# Side-chain replacements in a minibinder against a gammaproteobacterial lysozyme

The surface covered by the binder consisted of a long stretch of loop and an adjoining helix on a lysozyme from Gammaproteobacteria. It offered exposed backbone groups for hydrogen bonding, together with aromatic and aliphatic side chains.

Target sequence: MAQDNVLITLAQEKLVKLIDFEEGWREVPYLCSEGYPTIGFGFRIGPKESALHHYQFTLPRQAGEIWLSSLLASVTSEAEHTPDIKRALASCNEARQAVLISMAYQMGTSALNQFKKTLTAIENRRWDEAHDEMLNSRWAQQTPARAQRHAQQMLTGTWYAGYKVSDLYNIK

Starting binder (63 residues): MVKVRIVKYPEEGLTEIIFYGDDEVLQPVRFNSEHFMSKEQIKLFIKALKKYYELKEKEEEKR

Predicted complex (target, then binder):
Amino acid sequence: MAQDNVLITLAQEKLVKLIDFEEGWREVPYLCSEGYPTIGFGFRIGPKESALHHYQFTLPRQAGEIWLSSLLASVTSEAEHTPDIKRALASCNEARQAVLISMAYQMGTSALNQFKKTLTAIENRRWDEAHDEMLNSRWAQQTPARAQRHAQQMLTGTWYAGYKVSDLYNIK
Amino acid sequence: MVKVRIVKYPEEGLTEIIFYGDDEVLQPVRFNSEHFMSKEQIKLFIKALKKYYELKEKEEEKR
């Protein structure tokens, strides 16, 4: 069943490095910029503005990585079962696929599915148009640096250097 | 083998998820019952922590 959805050429460890960069890592509960109690790699753990003392635990890094892997598998599966997103993913190399999955992780698959002009441009490999439509969004206004990195990576089909995904090939 | 127990304290409005092995409690996790993660998130959290501690147990058995 999972093999029928192997349209994704994206290596999981590269995606984890991207998410680590974009979400950061914290082993204890904190309030994210939107006021949600959060832990790990941006894992929302409670309702907006809930007091942090309600959440009494420390998350080991390796447990956070296992948790992230489960979340990314779920997000990827949901994206592959959403027709407009699936068609866009099929046109992408791994760097461009990572952008789409990162956006789905951040905003949810339903919200990503509303980027119809973006998804259509990607499906048709019109990368300049995809870049411009991504930056013409509320998402880009709310997280401009992340949106700029993702739009540029979608445009070029190459990884943002700051994610350091090339280091995965140079370690023996 | 890692086991998981969920304990609710209604008078305190508190929920505790306890991960434990053969000899000891590995980690208690406490949160306010009205401010906790969704049921789906709790399942993923429990699965992740359980697997983490099971991997640590396997590493110790190799010593």
């Amino acid at each position: 069943m999972a093999q029928d959805n192997v349209l994704i050429t994206l290596a999981q460890e590269k995606l984890v490095k991207l998410i680590d960069f974009e979400e950061g890592w914290r082993e204890v509960p904190y309030l994210c910029s939107e006021g949600y109690p959060t832990i790990g790699f941006g894992f929302r753990i409670g309702p907006k503005e809930s007091a942090l003392h309600h959440y009494q635990f420390t998350l080991p890094r390796q447990a956070g990585e296992i948790w992230l892997s489960s979340l990314l598998a779920s997000v990827t599966s949901e994206a592959e079962h959403t027709p407009d997103i699936k068609r866009a993913l099929a046109s992408c190399n791994e760097a461009r696929q990572a952008v789409l999955i990162s956006m789905a992780y951040q905003m949810g698959t339903s919200a990503l599915n509303q980027f119809k002009k973006t998804l259509t441009a990607i499906e048709n490999r019109r990368w300049d148009e995809a870049h411009d439509e991504m930056l013409n969004s509320r998402w880009a206004q709310q997280t401009p640096a992340r949106a700029q990195r993702h739009a540029q990576q979608m445009l070029t089909g190459t990884w943002y250097a700051g994610y350091k995904v090339s280091d995965l090939y140079n370690i023996k | 083998m890692v086991k998981v127990r969920i304990v609710k304290y209604p008078e305190e409005g508190l929920t505790e998820i306890i991960f434990y092995g053969d000899d000891e409690v590995l980690q208690p996790v406490r949160f306010n019952s009205e401010h906790f993660m969704s049921k789906e998130q709790i399942k993923l959290f429990i699965k992740a922590l359980k697997k983490y501690y099971e991997l640590k147990e396997k590493e110790e058995e190799k010593r």

In the starting design, the binder's third strand ran alongside target residues H54 to F57, the following loop reached target I45, and the helix lay across the target from P60 to L71. Each mutant was made from, and compared with, the best design up to that point, termed the baseline. All structures and changes in binding were computed, and none was confirmed by measurement.

## Mutant 1: Q41T

The Q41T mutant was predicted to engage the target more strongly than the starting design did. In the binder's helix, Q41 had formed a hydrogen bond to the backbone of target R44. Threonine gave up that bond and rested against target I45 and W67. A short side chain bearing a methyl group probably suited these nonpolar neighbours better than a long, flexible amide. Q41T was carried forward.

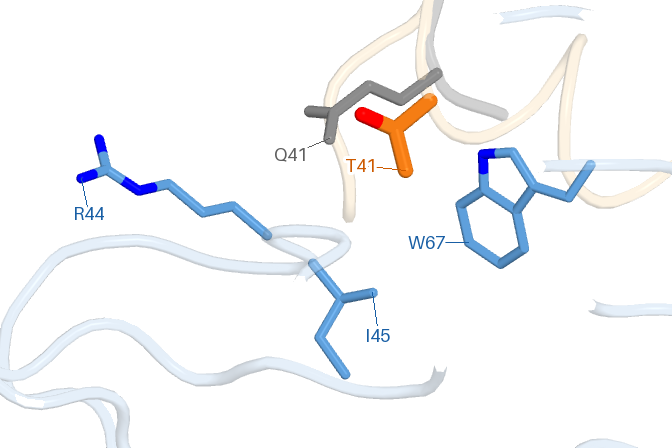
Q41T with target R44, I45 and W67; in all close-ups the old side chain is gray, the new one orange and the target's residues blue. Throughout, dashed lines are the polar contacts of just the one model drawn; the text goes by what most predictions agree on, which may be fewer bonds.

## Mutant 2: T41S and F45W

With T41S and F45W, the computed interaction was less favorable than the baseline's. Lacking the methyl group, binder S41 lost target I45 and only grazed W67. Tryptophan at binder position 45, also in the helix, met the same target residues as phenylalanine, F57 and W67. Lost packing or excess bulk could each have been responsible, and neither replacement was kept.

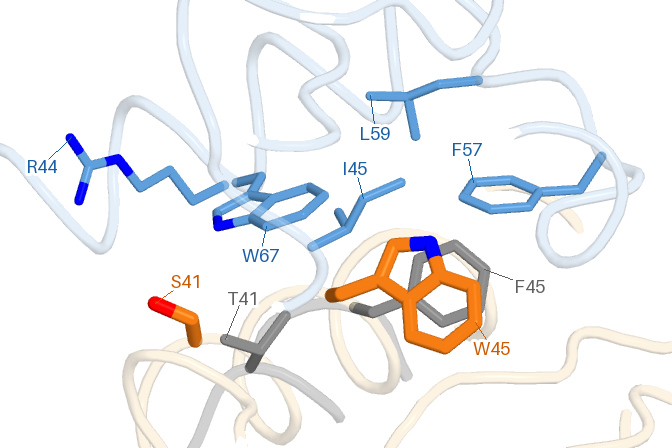
F45W and T41S with target R44, I45, F57, L59 and W67.

## Mutant 3: H35K and F45L

H35K and F45L yielded a binder predicted to grip the target more firmly than the baseline. In the binder's loop, H35 had hydrogen-bonded to target S50, H54 and Y55, whereas lysine merely brushed target P47. Binder L45 preserved the contacts with target F57 and W67 using a smaller side chain.

Elsewhere, binder R30 gained contact with target Q56, N32 a hydrogen bond to H54, and F36 contact with S50. Binder M37 and L44 parted from target I45 and L71, respectively. The interface may have settled into a better overall fit, but neither replacement could be credited alone. Both entered the baseline.

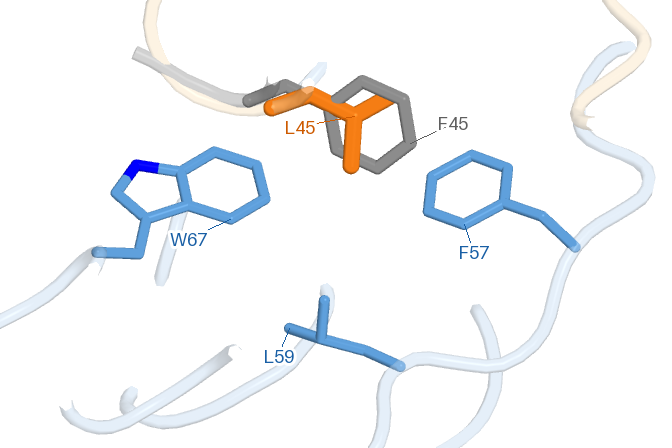
F45L with target F57, L59 and W67.

## Mutant 4: V29L and L44F

The mutant carrying V29L and L44F was expected to lose affinity. In the binder's third strand, leucine at position 29 touched target F57, as valine had. In the helix, F44 extended the contact from target W67 to S70 and L71, and binder L49 also reached target A63. These added contacts did not explain the loss, although larger side chains may have fitted less comfortably. The baseline was retained.

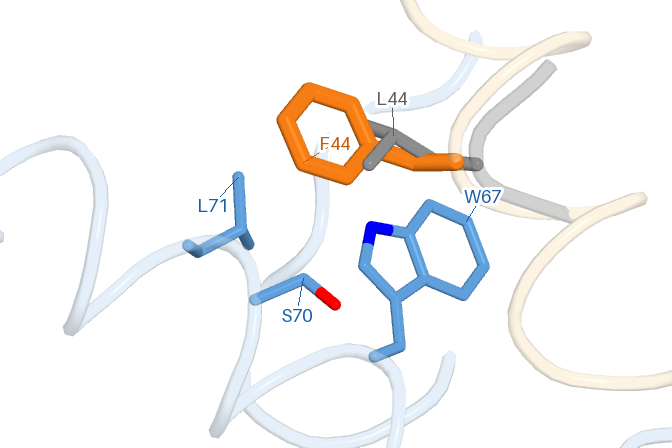
L44F with target W67, S70 and L71.

## Mutant 5: R30K

R30K did not appreciably alter the predicted affinity. Both residues, in the binder's third strand, lay against target Q56 and formed a backbone-to-backbone hydrogen bond with it. That bond needs no particular side chain, and lysine preserved the positive charge and much of the length, which probably explained the tolerance. R30 was kept.

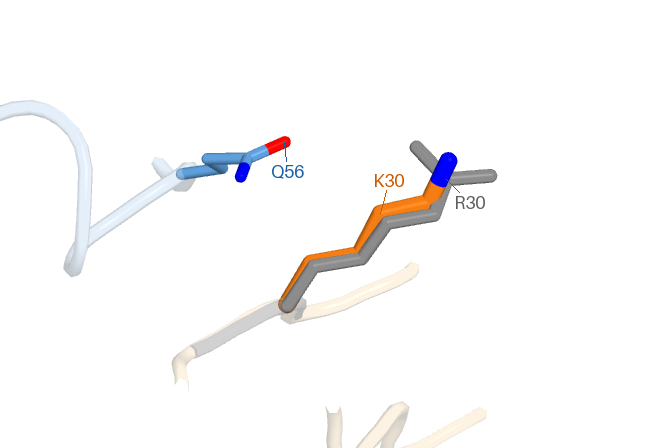
R30K with target Q56.

## Mutant 6: R30A and Y52G

R30A and Y52G together rendered the binder less potent in modelled binding. Binder A30 kept both the backbone bond and the contact with target Q56. In the helix, Y52 had covered target P60, Q62 and A63, whereas glycine only skimmed Q62, A63 and I66. Binder L49 gained contact with target L59. Removal of the aromatic ring, together with glycine's tendency to destabilize helices, was a plausible cause, but Y52G was not tested alone. Neither replacement was adopted.

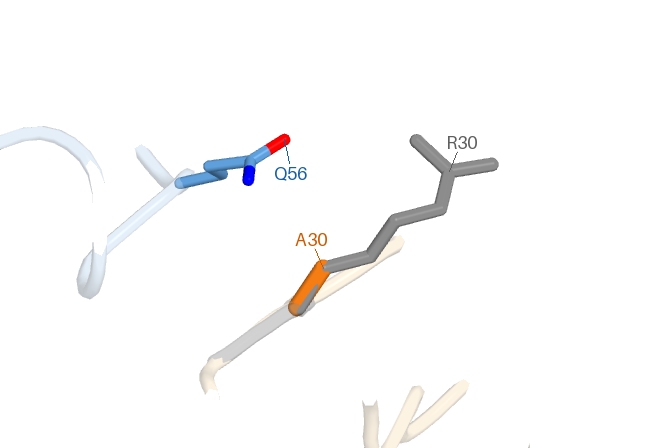
R30A with target Q56.

## Mutant 7: F36Y

The F36Y mutant was computed to engage the target about as strongly as the baseline did. Either ring in this binder loop lay against target S50, H54 and Y55, and the backbone hydrogen bond to Y55 persisted. The added hydroxyl found no new bonding partner on the target, consistent with its neutral effect. F36 was retained.

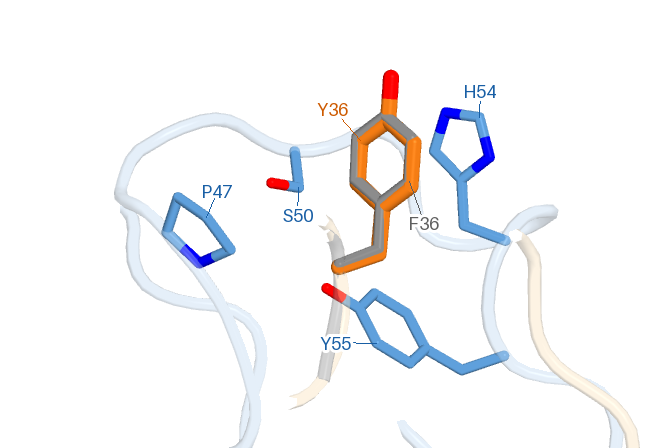
F36Y with target P47, S50, H54 and Y55.

## Mutant 8: M37S

For M37S, the predicted interaction was more favorable than the baseline's. Methionine in the binder's loop had leaned on target Y55 and F57. Serine instead sat against target I45, formed a backbone-to-backbone hydrogen bond with it, and hydrogen-bonded to the backbone of target R44. A small polar residue apparently let the loop fasten onto this exposed stretch of main chain.

Binder F31 also gained contact with target Y55, while K35 reached H54 and bonded through its backbone to Y55. Binder Q27 lost its hydrogen bond to the backbone of target T58, and F36 left S50 and H54. M37S joined the baseline.

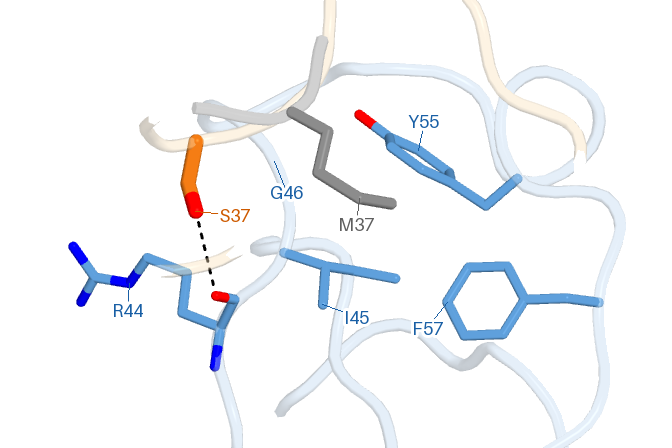
M37S with target R44, I45, G46, Y55 and F57.

## Mutant 9: N32P

N32P gave a binder predicted to hold the target less firmly. In the binder's third strand, N32 had formed a backbone-to-backbone hydrogen bond with target H54. Proline touched target H54 and Y55 but lost that bond, probably because it has no amide hydrogen to donate and restricts the backbone.

The neighbouring loop changed too: binder K35 traded its packing against target H54 and Y55 for P47, and F36 lost F57. Binder Q27 regained its bond to target T58, evidently without compensating. N32 was kept.

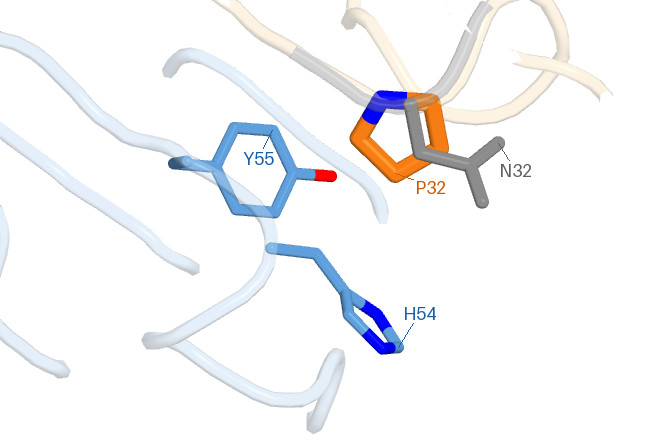
N32P with target H54 and Y55.

## Mutant 10: N32P and K62E

The mutant combining N32P and K62E was expected to lose affinity relative to the baseline. Binder position 62, at the end of the helix, made no lasting target contact with either charge. P32 again lacked the backbone bond to target H54, with the same changes at binder K35 and F36. Because N32P alone had also lowered predicted binding, it was the likelier cause. Neither replacement was carried forward.

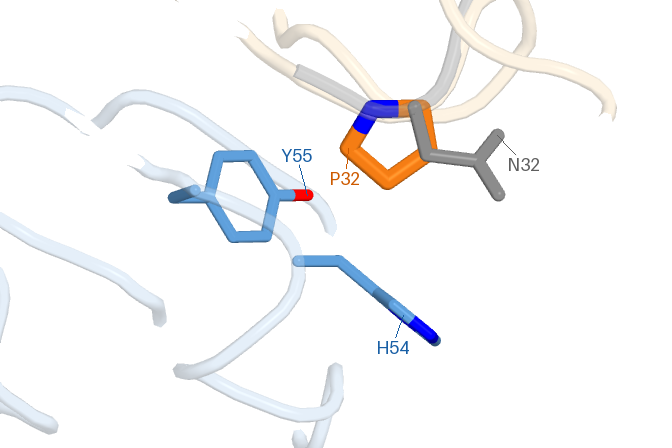
N32P with target H54 and Y55.

## Mutant 11: E24K

E24K left the computed affinity essentially unchanged. Neither glutamate nor lysine at this binder loop position made persistent contact with the target, so the charge reversal probably lay too far from the interface to matter. E24 was retained.

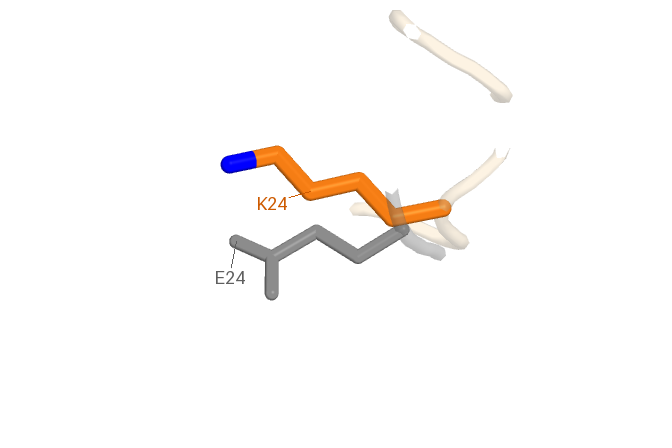
E24K, with no target residue close enough to be drawn.

## Mutant 12: L14V and N32P

L14V with N32P was predicted to make the binder less potent at binding the target. Position 14, in the binder's second strand, had no stable target contact before or after. Proline once more removed the backbone bond to target H54, and binder Q27, K35 and F36 changed as in mutant 9. N32P was probably sufficient to account for the loss, and the baseline stood.

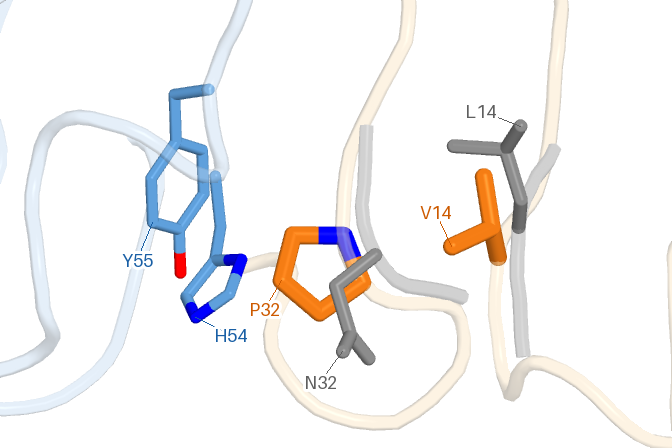
N32P and L14V with target H54 and Y55.

## Mutant 13: L55R

The L55R mutant was modelled as engaging the target about as strongly as the baseline did. In the binder's helix, L55 had made only glancing contact with target Q62 and I66, and arginine made none that lasted. This peripheral position seemed to contribute little, and L55 remained.

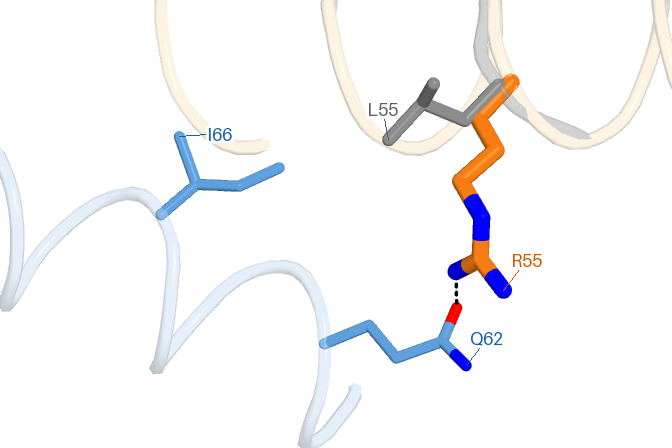
L55R with target Q62 and I66.

## Mutant 14: L49S

For L49S, the computed interaction was far less favorable than the baseline's. In the binder's helix, L49 had rested on target P60, whereas serine scarcely reached target A63. A small polar side chain probably left a gap where leucine had shielded nonpolar surface, and it may also have weakened the binder's own packing. L49 was kept.

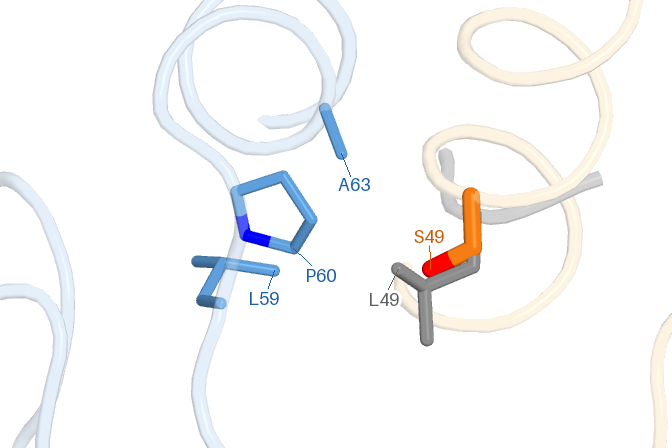
L49S with target L59, P60 and A63.

## Mutant 15: K47R

K47R yielded a binder predicted to grip the target about as firmly as the baseline. Lysine in the binder's helix had only just reached target S70, whereas arginine formed a hydrogen bond to it. Such a bond at the edge of an interface competes with water, which may explain why it added little. K47R was not adopted.

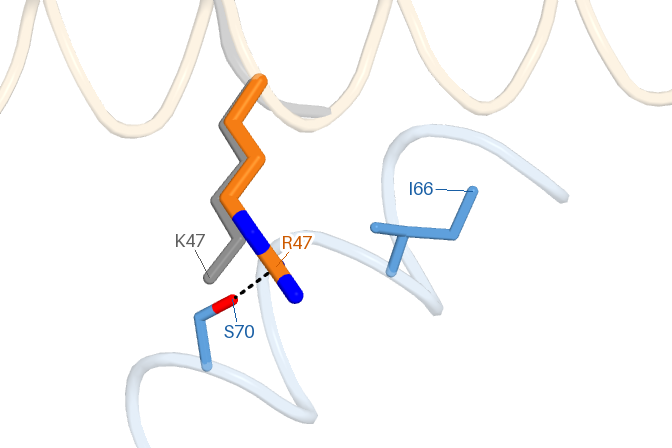
K47R with target I66 and S70.

## Mutant 16: N32Q

The N32Q mutant was expected to keep roughly the baseline's affinity. In the binder's strand, glutamine preserved both the backbone-to-backbone hydrogen bond and the contact with target H54. Taken with the proline mutants, this suggested that the position depended more on an intact backbone interaction than on exact side-chain length. N32 was retained.

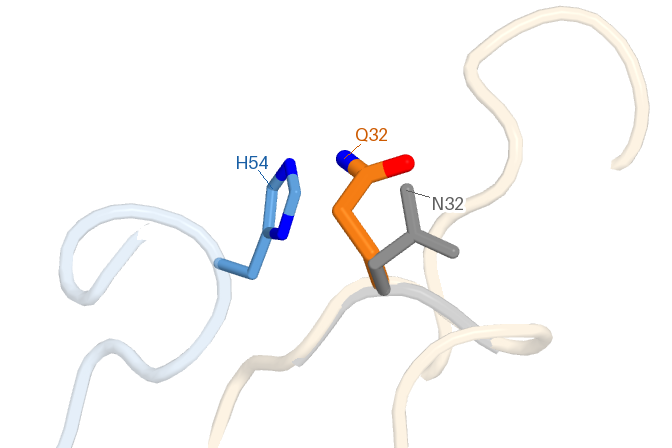
N32Q with target H54.

## Mutant 17: S37T

S37T decreased the binder's predicted affinity. Threonine in this loop kept the contact and backbone bond with target I45 but lost the hydrogen bond to the backbone of target R44. Its extra methyl group may have kept the hydroxyl from pointing toward that partner. Of methionine, serine and threonine, only serine made this bond, and S37 was kept.

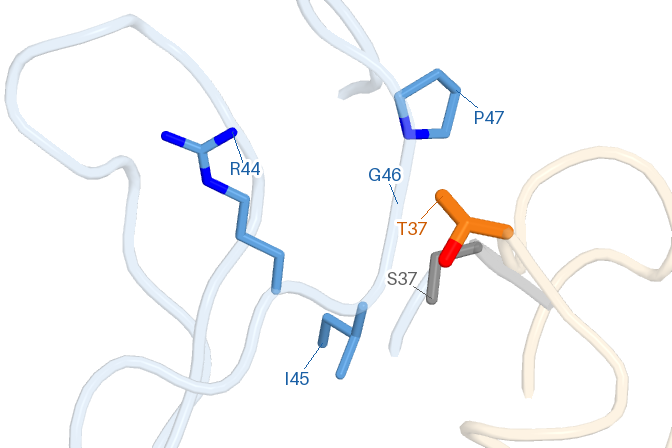
S37T with target R44, I45, G46 and P47.

## Final design

The best design was mutant 8, which carried H35K, M37S, Q41T and F45L. It was predicted to bind far better than the starting design, and its interface was modelled with confidence.

Final binder: MVKVRIVKYPEEGLTEIIFYGDDEVLQPVRFNSEKFSSKETIKLLIKALKKYYELKEKEEEKR

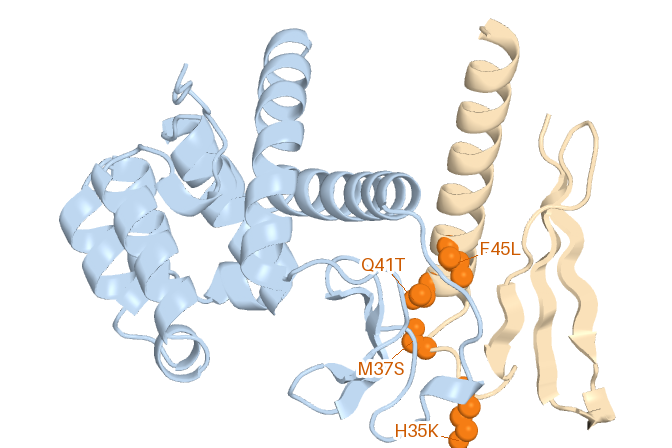
The whole final complex, with the target in pale blue, the binder in pale orange and the side chains that differ from the start as orange spheres.

## What the predictions favor at this site

Along the target's loop, the predictions favored hydrogen bonds involving the main chain. Binder positions 30 and 32 paired with target Q56 and H54 and tolerated conservative replacements. Position 37 did best as serine, bonding to the backbones of target R44 and I45. Between them, binder K35 lay against target H54 and Y55, and position 36 accepted either phenylalanine or tyrosine.

Across target F57, P60, I66 and W67, the predictions favored nonpolar packing of moderate size. Threonine at binder position 41 and leucine at 49 had the most direct support. Binder V29, L44, L45 and the aromatic Y52 also lined this surface, though they were varied only in combinations.

The replacements to avoid, by these calculations, were above all serine at binder position 49, along with proline at 32 and threonine at 37. Pairs that added bulk at 29, 44 or 45, or removed the ring at 52, were also disfavored. Charge changes away from the interface and an extra hydrogen bond at its edge offered no predicted gain.